# Shaping a nanobody against a HicB family antitoxin

A glutamate on a target helix was the most distinctive residue of this site, met in the starting model by side chains from two nanobody loops. The target was a bacterial HicB family antitoxin from a type II toxin-antitoxin system, possibly just one domain of it. All structures and outcomes here were computed, and none was measured at the bench.

Target sequence: MGDQERYDISEVSLKPSLLTVIIFPDSGRYVAKCPELDLATEMDTPHEAVEAIVQMLKEYAEDYHSREEMFARSPNRAHHKPYIDVLLECKTDWDIQELLEIKYGHLHLQPVSTGVA

Starting nanobody: EVQLVESGGGLVQPGGSLRLSCTASGMILVIFRMGWYRQAPGNQRELAATIIINGSIRYADSVKGRFTISRDKNTVYLQMNSLKPEDTAVYYCHLIFRALDGPLESYWGQGTQVTVSS

Numbering runs sequentially along each chain, without an antibody scheme. The glutamate was Glu89, and the site extended over the target's helical Pro82, Tyr83 and Val86 to loop residue Pro16 and strand residue Leu18. Each step made replacements in the nanobody and was compared with the parent, the best design up to then.

## Around Glu89 and Leu18

Step 1 combined Arg33Glu in CDR1, Ser56Gln in CDR2 and Arg98Val in CDR3, and predicted binding was weaker. Arg33 had formed a salt bridge with target Glu89, Arg98 had hydrogen-bonded to the target's Leu18 backbone, and Ser56 had only grazed the surface. The variant could not be placed reliably. Charge repulsion or the lost hydrogen bond may have contributed.

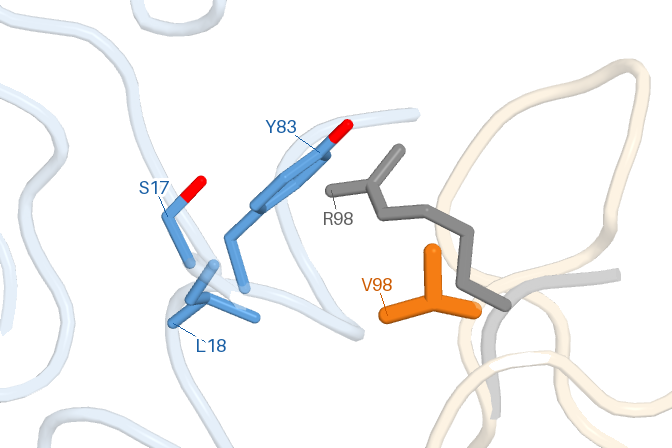
Arg98Val on the parent's pose near Ser17, Leu18 and Tyr83, with the old side chain gray, the new one orange and target residues blue. Throughout, dashed lines are the polar contacts of just the one model drawn; only those that persist from model to model count as bonds in the text.

Step 2, Glu105Asp in CDR3, ranked lower. Glu105 had made no lasting contact with the target, so the contacts did not explain why shortening it left the binding mode uncertain.

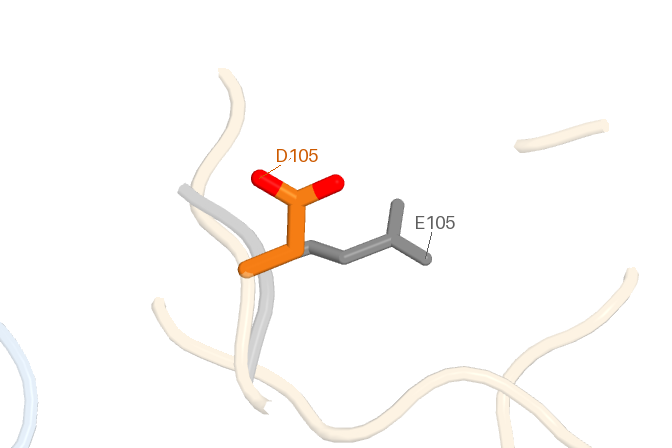
Glu105Asp on the parent's pose, with no target residue close enough to draw.

The CDR2 pair in step 3, Ile52Val and Ser56Glu, was disfavored by the calculation. Ile52 had rested against target Glu89 and Cys90, with Ser56 nearby. No dependable pose emerged, perhaps because valine offered less packing surface or because the new acid approached Glu89.

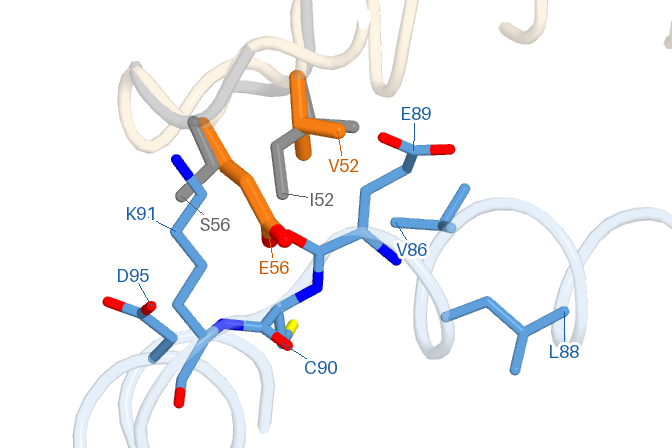
Ile52Val and Ser56Glu on the parent's pose near target Glu89, Cys90 and Lys91.

In step 4, Arg33His, Arg58Gln and Leu104Val together were predicted to weaken binding. Both arginines had paired with target Glu89, while Leu104 in CDR3 had covered target Leu18, Pro82 and Tyr83. The complex became uncertain. Losing both salt bridges was one possible cause, but no replacement was isolated.

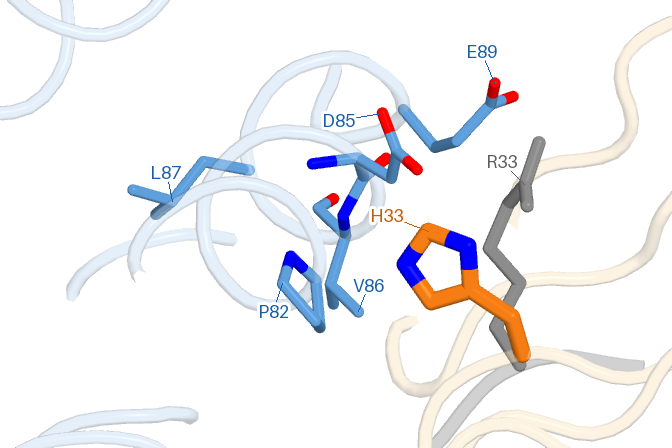
Arg33His on the parent's pose near target Asp85, Val86 and Glu89.

## The surface from Pro16 to Val86

Step 5 introduced Val30Trp in CDR1 and Asn54Gln in CDR2, which were predicted to be harmful. Val30 had leaned on target Pro16, and Asn54 had brushed target Lys15, Asp95 and Glu98. The enlarged side chains may have fitted poorly, though no trustworthy pose was available to show it.

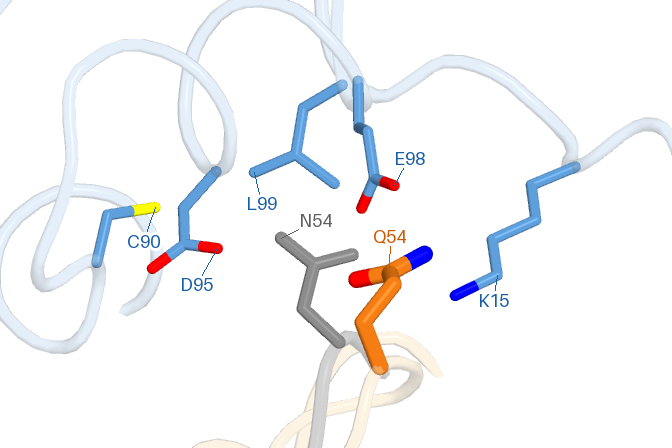
Asn54Gln on the parent's pose near target Lys15, Asp95 and Glu98.

Phe32Val, alone in step 6, ranked lower. This CDR1 ring had spanned target Pro16, Ser17, Leu18 and Val86, and without it the nanobody had no convincing placement. Valine was probably too small to bridge that largely nonpolar surface.

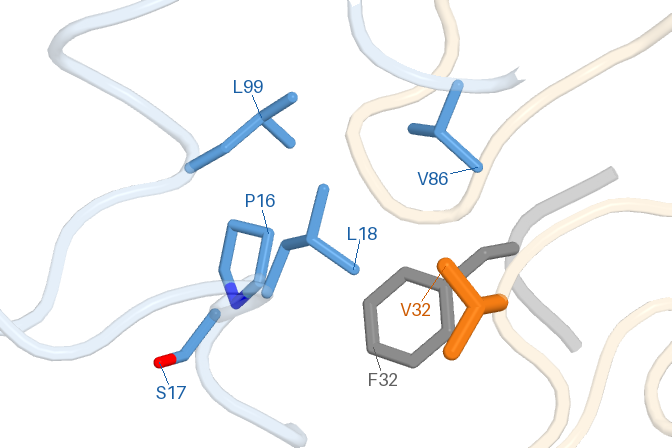
Phe32Val beside target Pro16, Ser17, Leu18 and Val86.

Step 7 joined Arg33Leu with Leu104Val and was predicted to strengthen binding. Leu33 gave up arginine's salt bridge and its contact with target Asp85, but lay against target Val86 and Glu89. Val104 kept leucine's packing partners and added a backbone hydrogen bond to target Tyr83.

Elsewhere, binder Asn54 gained a hydrogen bond to target Glu98, Arg58 bonded to the target's Leu88 backbone, and Ser106 met target Pro82, while Phe32 left Pro16. Leucine plausibly suited the nonpolar Val86, although neither replacement could take sole credit. This variant became the parent.

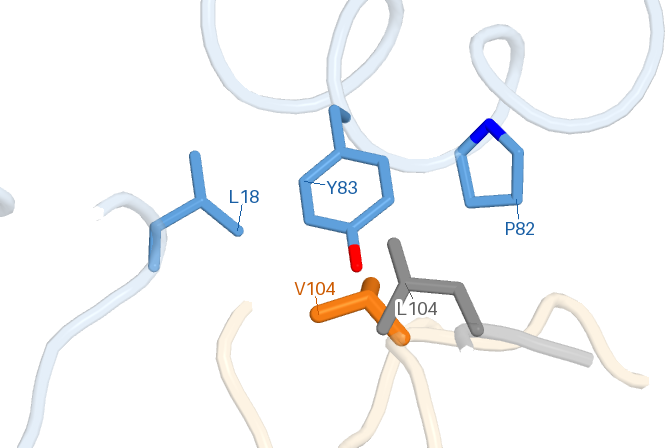
Leu104Val beside target Leu18, Pro82 and Tyr83.

With Phe32Val and Ile96Thr in step 8, predicted binding was much weaker. Phe32 and CDR3's Ile96 had both pressed on target Val86, with Ile96 also covering Pro82 and Asp85. Shrinking one and making the other polar probably eroded this hydrophobic patch, and the pose became unreliable.

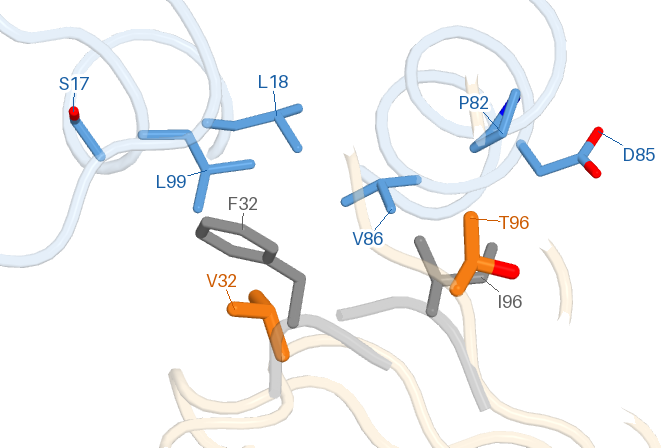
Phe32Val and Ile96Thr on the parent's pose near target Leu18, Pro82 and Val86.

## Lys91, Asp95 and Glu98

Step 9, comprising Ser56Arg, Arg58His and Arg98His, was strongly disfavored by the calculation. Ser56 had hardly reached target Asp95, but Arg58 had engaged target Glu89 and the Leu88 backbone, and Arg98 the target backbone at Ser17 and Leu18. No clear arrangement remained. Histidine, shorter and usually neutral, may have been unable to reproduce those interactions.

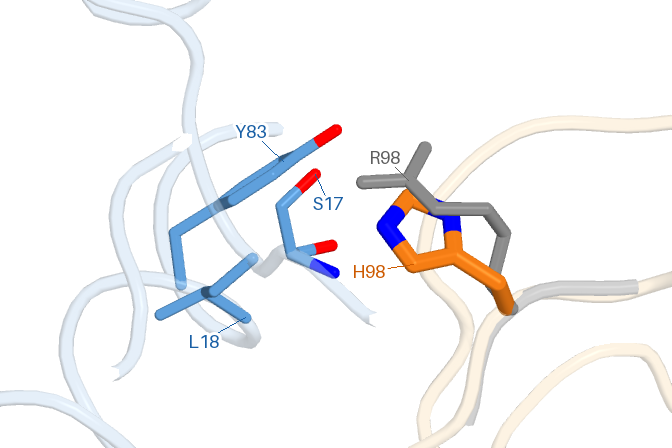
Arg98His on the parent's pose near target Ser17, Leu18 and Tyr83.

Ser56Lys in step 10 was predicted to be harmless, ranking about level with the parent. Unlike serine, lysine packed against target Lys91 and Asp95 and formed a salt bridge with the latter, while binder Val104 lost touch with Pro82. Exposed ion pairs often gain little over contact with water. The parent was kept.

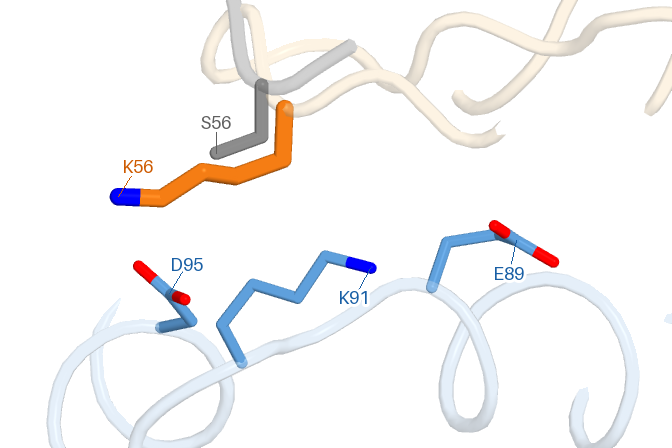
Ser56Lys beside target Glu89, Lys91 and Asp95.

Step 11 made Asn54Arg, and the design ranked lower. Asparagine's hydrogen bonds to target Asp95 and Glu98 gave way to a salt bridge with Glu98 alone. The compact amide seemed to suit this acidic pair better than a long, flexible cation did.

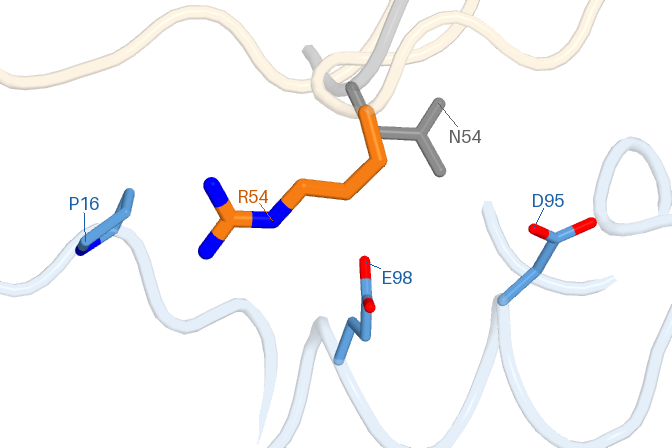
Asn54Arg beside target Pro16, Asp95 and Glu98.

Asn54Tyr and His94Asn, in step 12, left predicted binding essentially unchanged. Tyr54 traded those hydrogen bonds for packing on target Lys15 and Leu99, and position 94 lost its faint contact with target Asp85. Binder Ile52 regained Cys90, while Val104 lost its bond to Tyr83. Gains and losses may have cancelled, and the parent stayed.

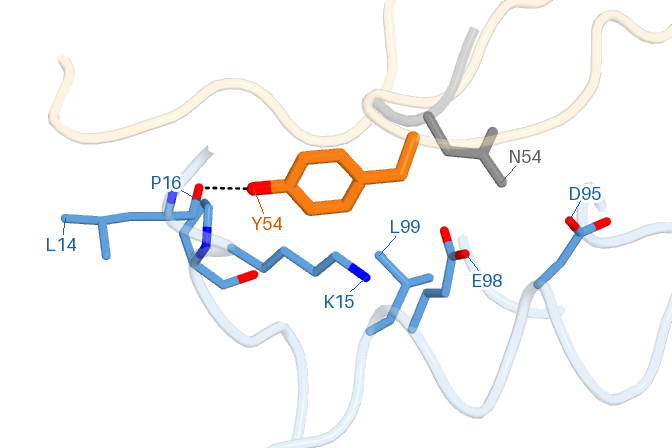
Asn54Tyr beside target Lys15, Asp95, Glu98 and Leu99.

## The edges of the site

Step 13 paired Val30Pro with Val104Ala and ranked far lower. Val30 had contacted target Pro16, and Val104 the target's Leu18, Pro82 and Tyr83. The prediction no longer settled on a pose. Proline may have distorted CDR1, or alanine may have left too little nonpolar bulk.

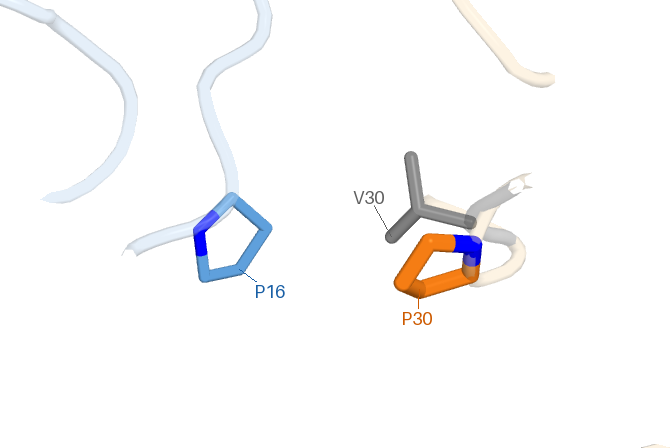
Val30Pro on the parent's pose near target Pro16.

In step 14, Ser56Val was predicted to strengthen binding greatly. Where serine had skimmed target Asp95, valine packed on target Lys91, although binder Asn54 lost its bond to Asp95. Lysine at position 56 had also reached Lys91 without benefit, so contact alone was not the explanation. A rigid, uncharged side chain may have suited Lys91's hydrocarbon stem better. Val56 was carried forward.

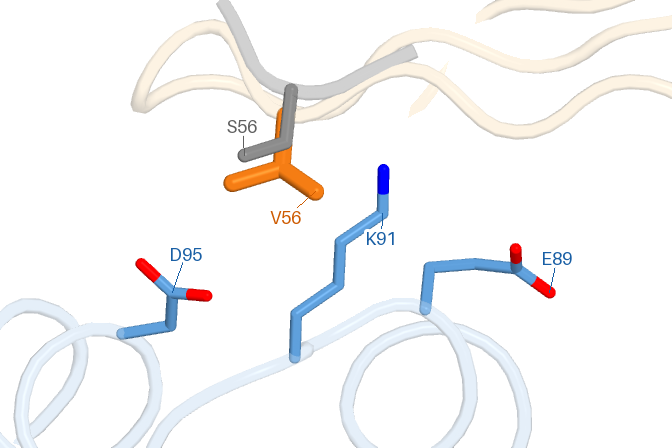
Ser56Val beside target Glu89, Lys91 and Asp95.

Glu105Ile, in step 15, was favored by the calculation and joined the parent. Old and new side chains both only grazed target Pro82, and binder Val104 lost its backbone bond to Tyr83. The contacts did not account for the gain. Since aspartate had fared worse here, removing negative charge or changing the loop's conformational preference may have mattered.

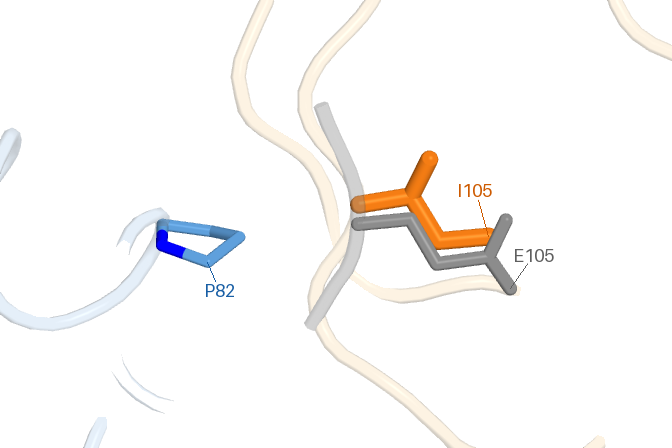
Glu105Ile beside target Pro82.

Step 16 brought Leu29Glu, Val30Asp and Arg58Asn, together predicted to be helpful. Position 29 stayed clear of the target, and Asp30 rested on Pro16 as valine had. Asn58 exchanged arginine's salt bridge for hydrogen bonds to both the side chain and backbone of target Glu89.

Binder Asn54 also gained packing on Glu98 and a bond to the Asp95 backbone, and Val56 reached Asp95. CDR2 may have seated more closely, but the contributions could not be separated. All three replacements were retained.

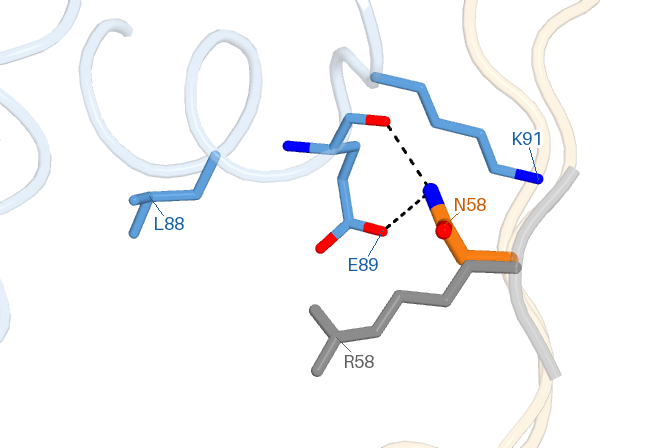
Arg58Asn beside target Leu88, Glu89 and Lys91.

## The Pro82 helix and its neighbors

Step 17, Ile96Val, was predicted to be harmless but no better, and was not kept. Valine covered target Pro82 and Val86 just as isoleucine had, suggesting that the extra carbon was dispensable.

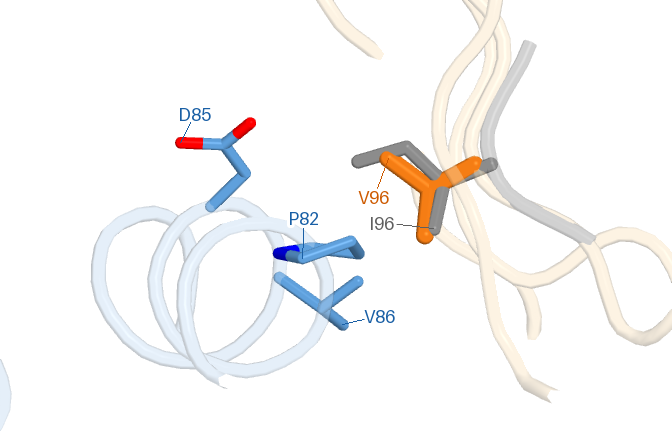
Ile96Val beside target Pro82, Asp85 and Val86.

Predicted binding was far weaker in step 18, with Asn58Arg, Ile96Gln and Arg98Glu. The original residues had, respectively, hydrogen-bonded to target Glu89, packed on Pro82 and Val86, and bonded to the Ser17 and Leu18 backbone. The variant lacked a credible pose. Glutamine may have suited the nonpolar patch poorly, and glutamate cannot donate hydrogen bonds as arginine does.

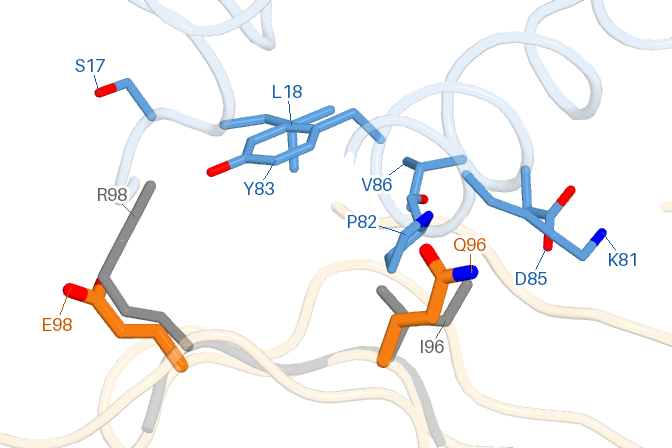
Ile96Gln and Arg98Glu on the parent's pose near target Ser17, Leu18, Pro82 and Val86.

Step 19, Asn54Trp with Asn58Ser, was disfavored by the calculation. Trp54 packed on target Lys15, Pro16 and Glu98 and bonded to the Glu98 backbone, but lost asparagine's bonds to Asp95 and the Glu98 side chain. Ser58 bonded to target Glu89 and Lys91 but not to the Glu89 backbone. The new contacts apparently did not repay those lost.

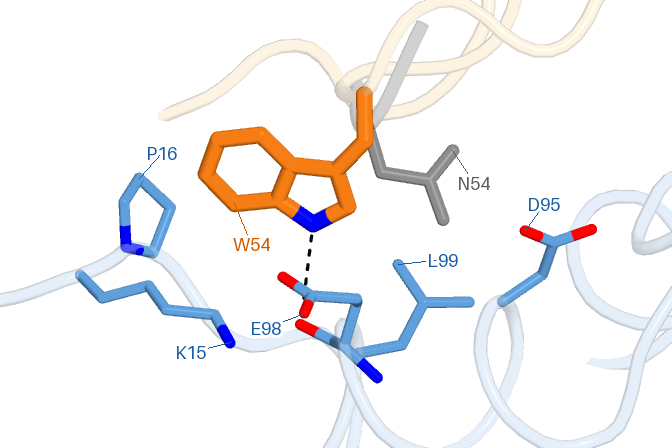
Asn54Trp beside target Lys15, Pro16, Asp95 and Glu98.

## What the target wanted

The best design came from step 16 and carried Leu29Glu, Val30Asp, Arg33Leu, Ser56Val, Arg58Asn, Leu104Val and Glu105Ile. It ranked far higher than the start, with a confidently predicted interface.

Final nanobody: EVQLVESGGGLVQPGGSLRLSCTASGMIEDIFLMGWYRQAPGNQRELAATIIINGVINYADSVKGRFTISRDKNTVYLQMNSLKPEDTAVYYCHLIFRALDGPVISYWGQGTQVTVSS

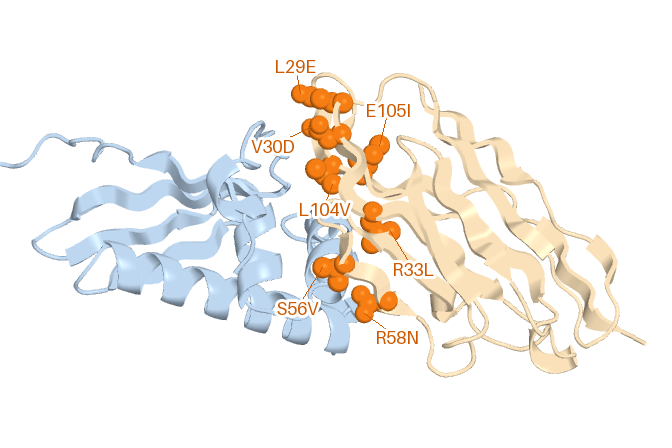
The final complex, with the target pale blue, the binder pale orange and side chains differing from the start as orange spheres.

The predictions favored a nonpolar center: a large ring at binder position 32 across target Pro16, Leu18 and Val86, leucine at 33, isoleucine or valine at 96, and valine at 104 against Leu18 and Tyr83. Toward the edges they favored Val56 on target Lys91 and isoleucine over an acid at 105.

The preferred polar contacts were hydrogen bonds, from binder Thr50 and Asn58 to target Glu89, Asn54 to Asp95 and Glu98, and Arg98 to the Ser17 and Leu18 backbone. Glu89 needed no salt bridge in the best model, and new ones at 54 or 56 brought no predicted gain. The calculations argued against shrinking Phe32 and, less certainly because other replacements accompanied them, against polar residues at 96, alanine at 104 and any loss of Arg98.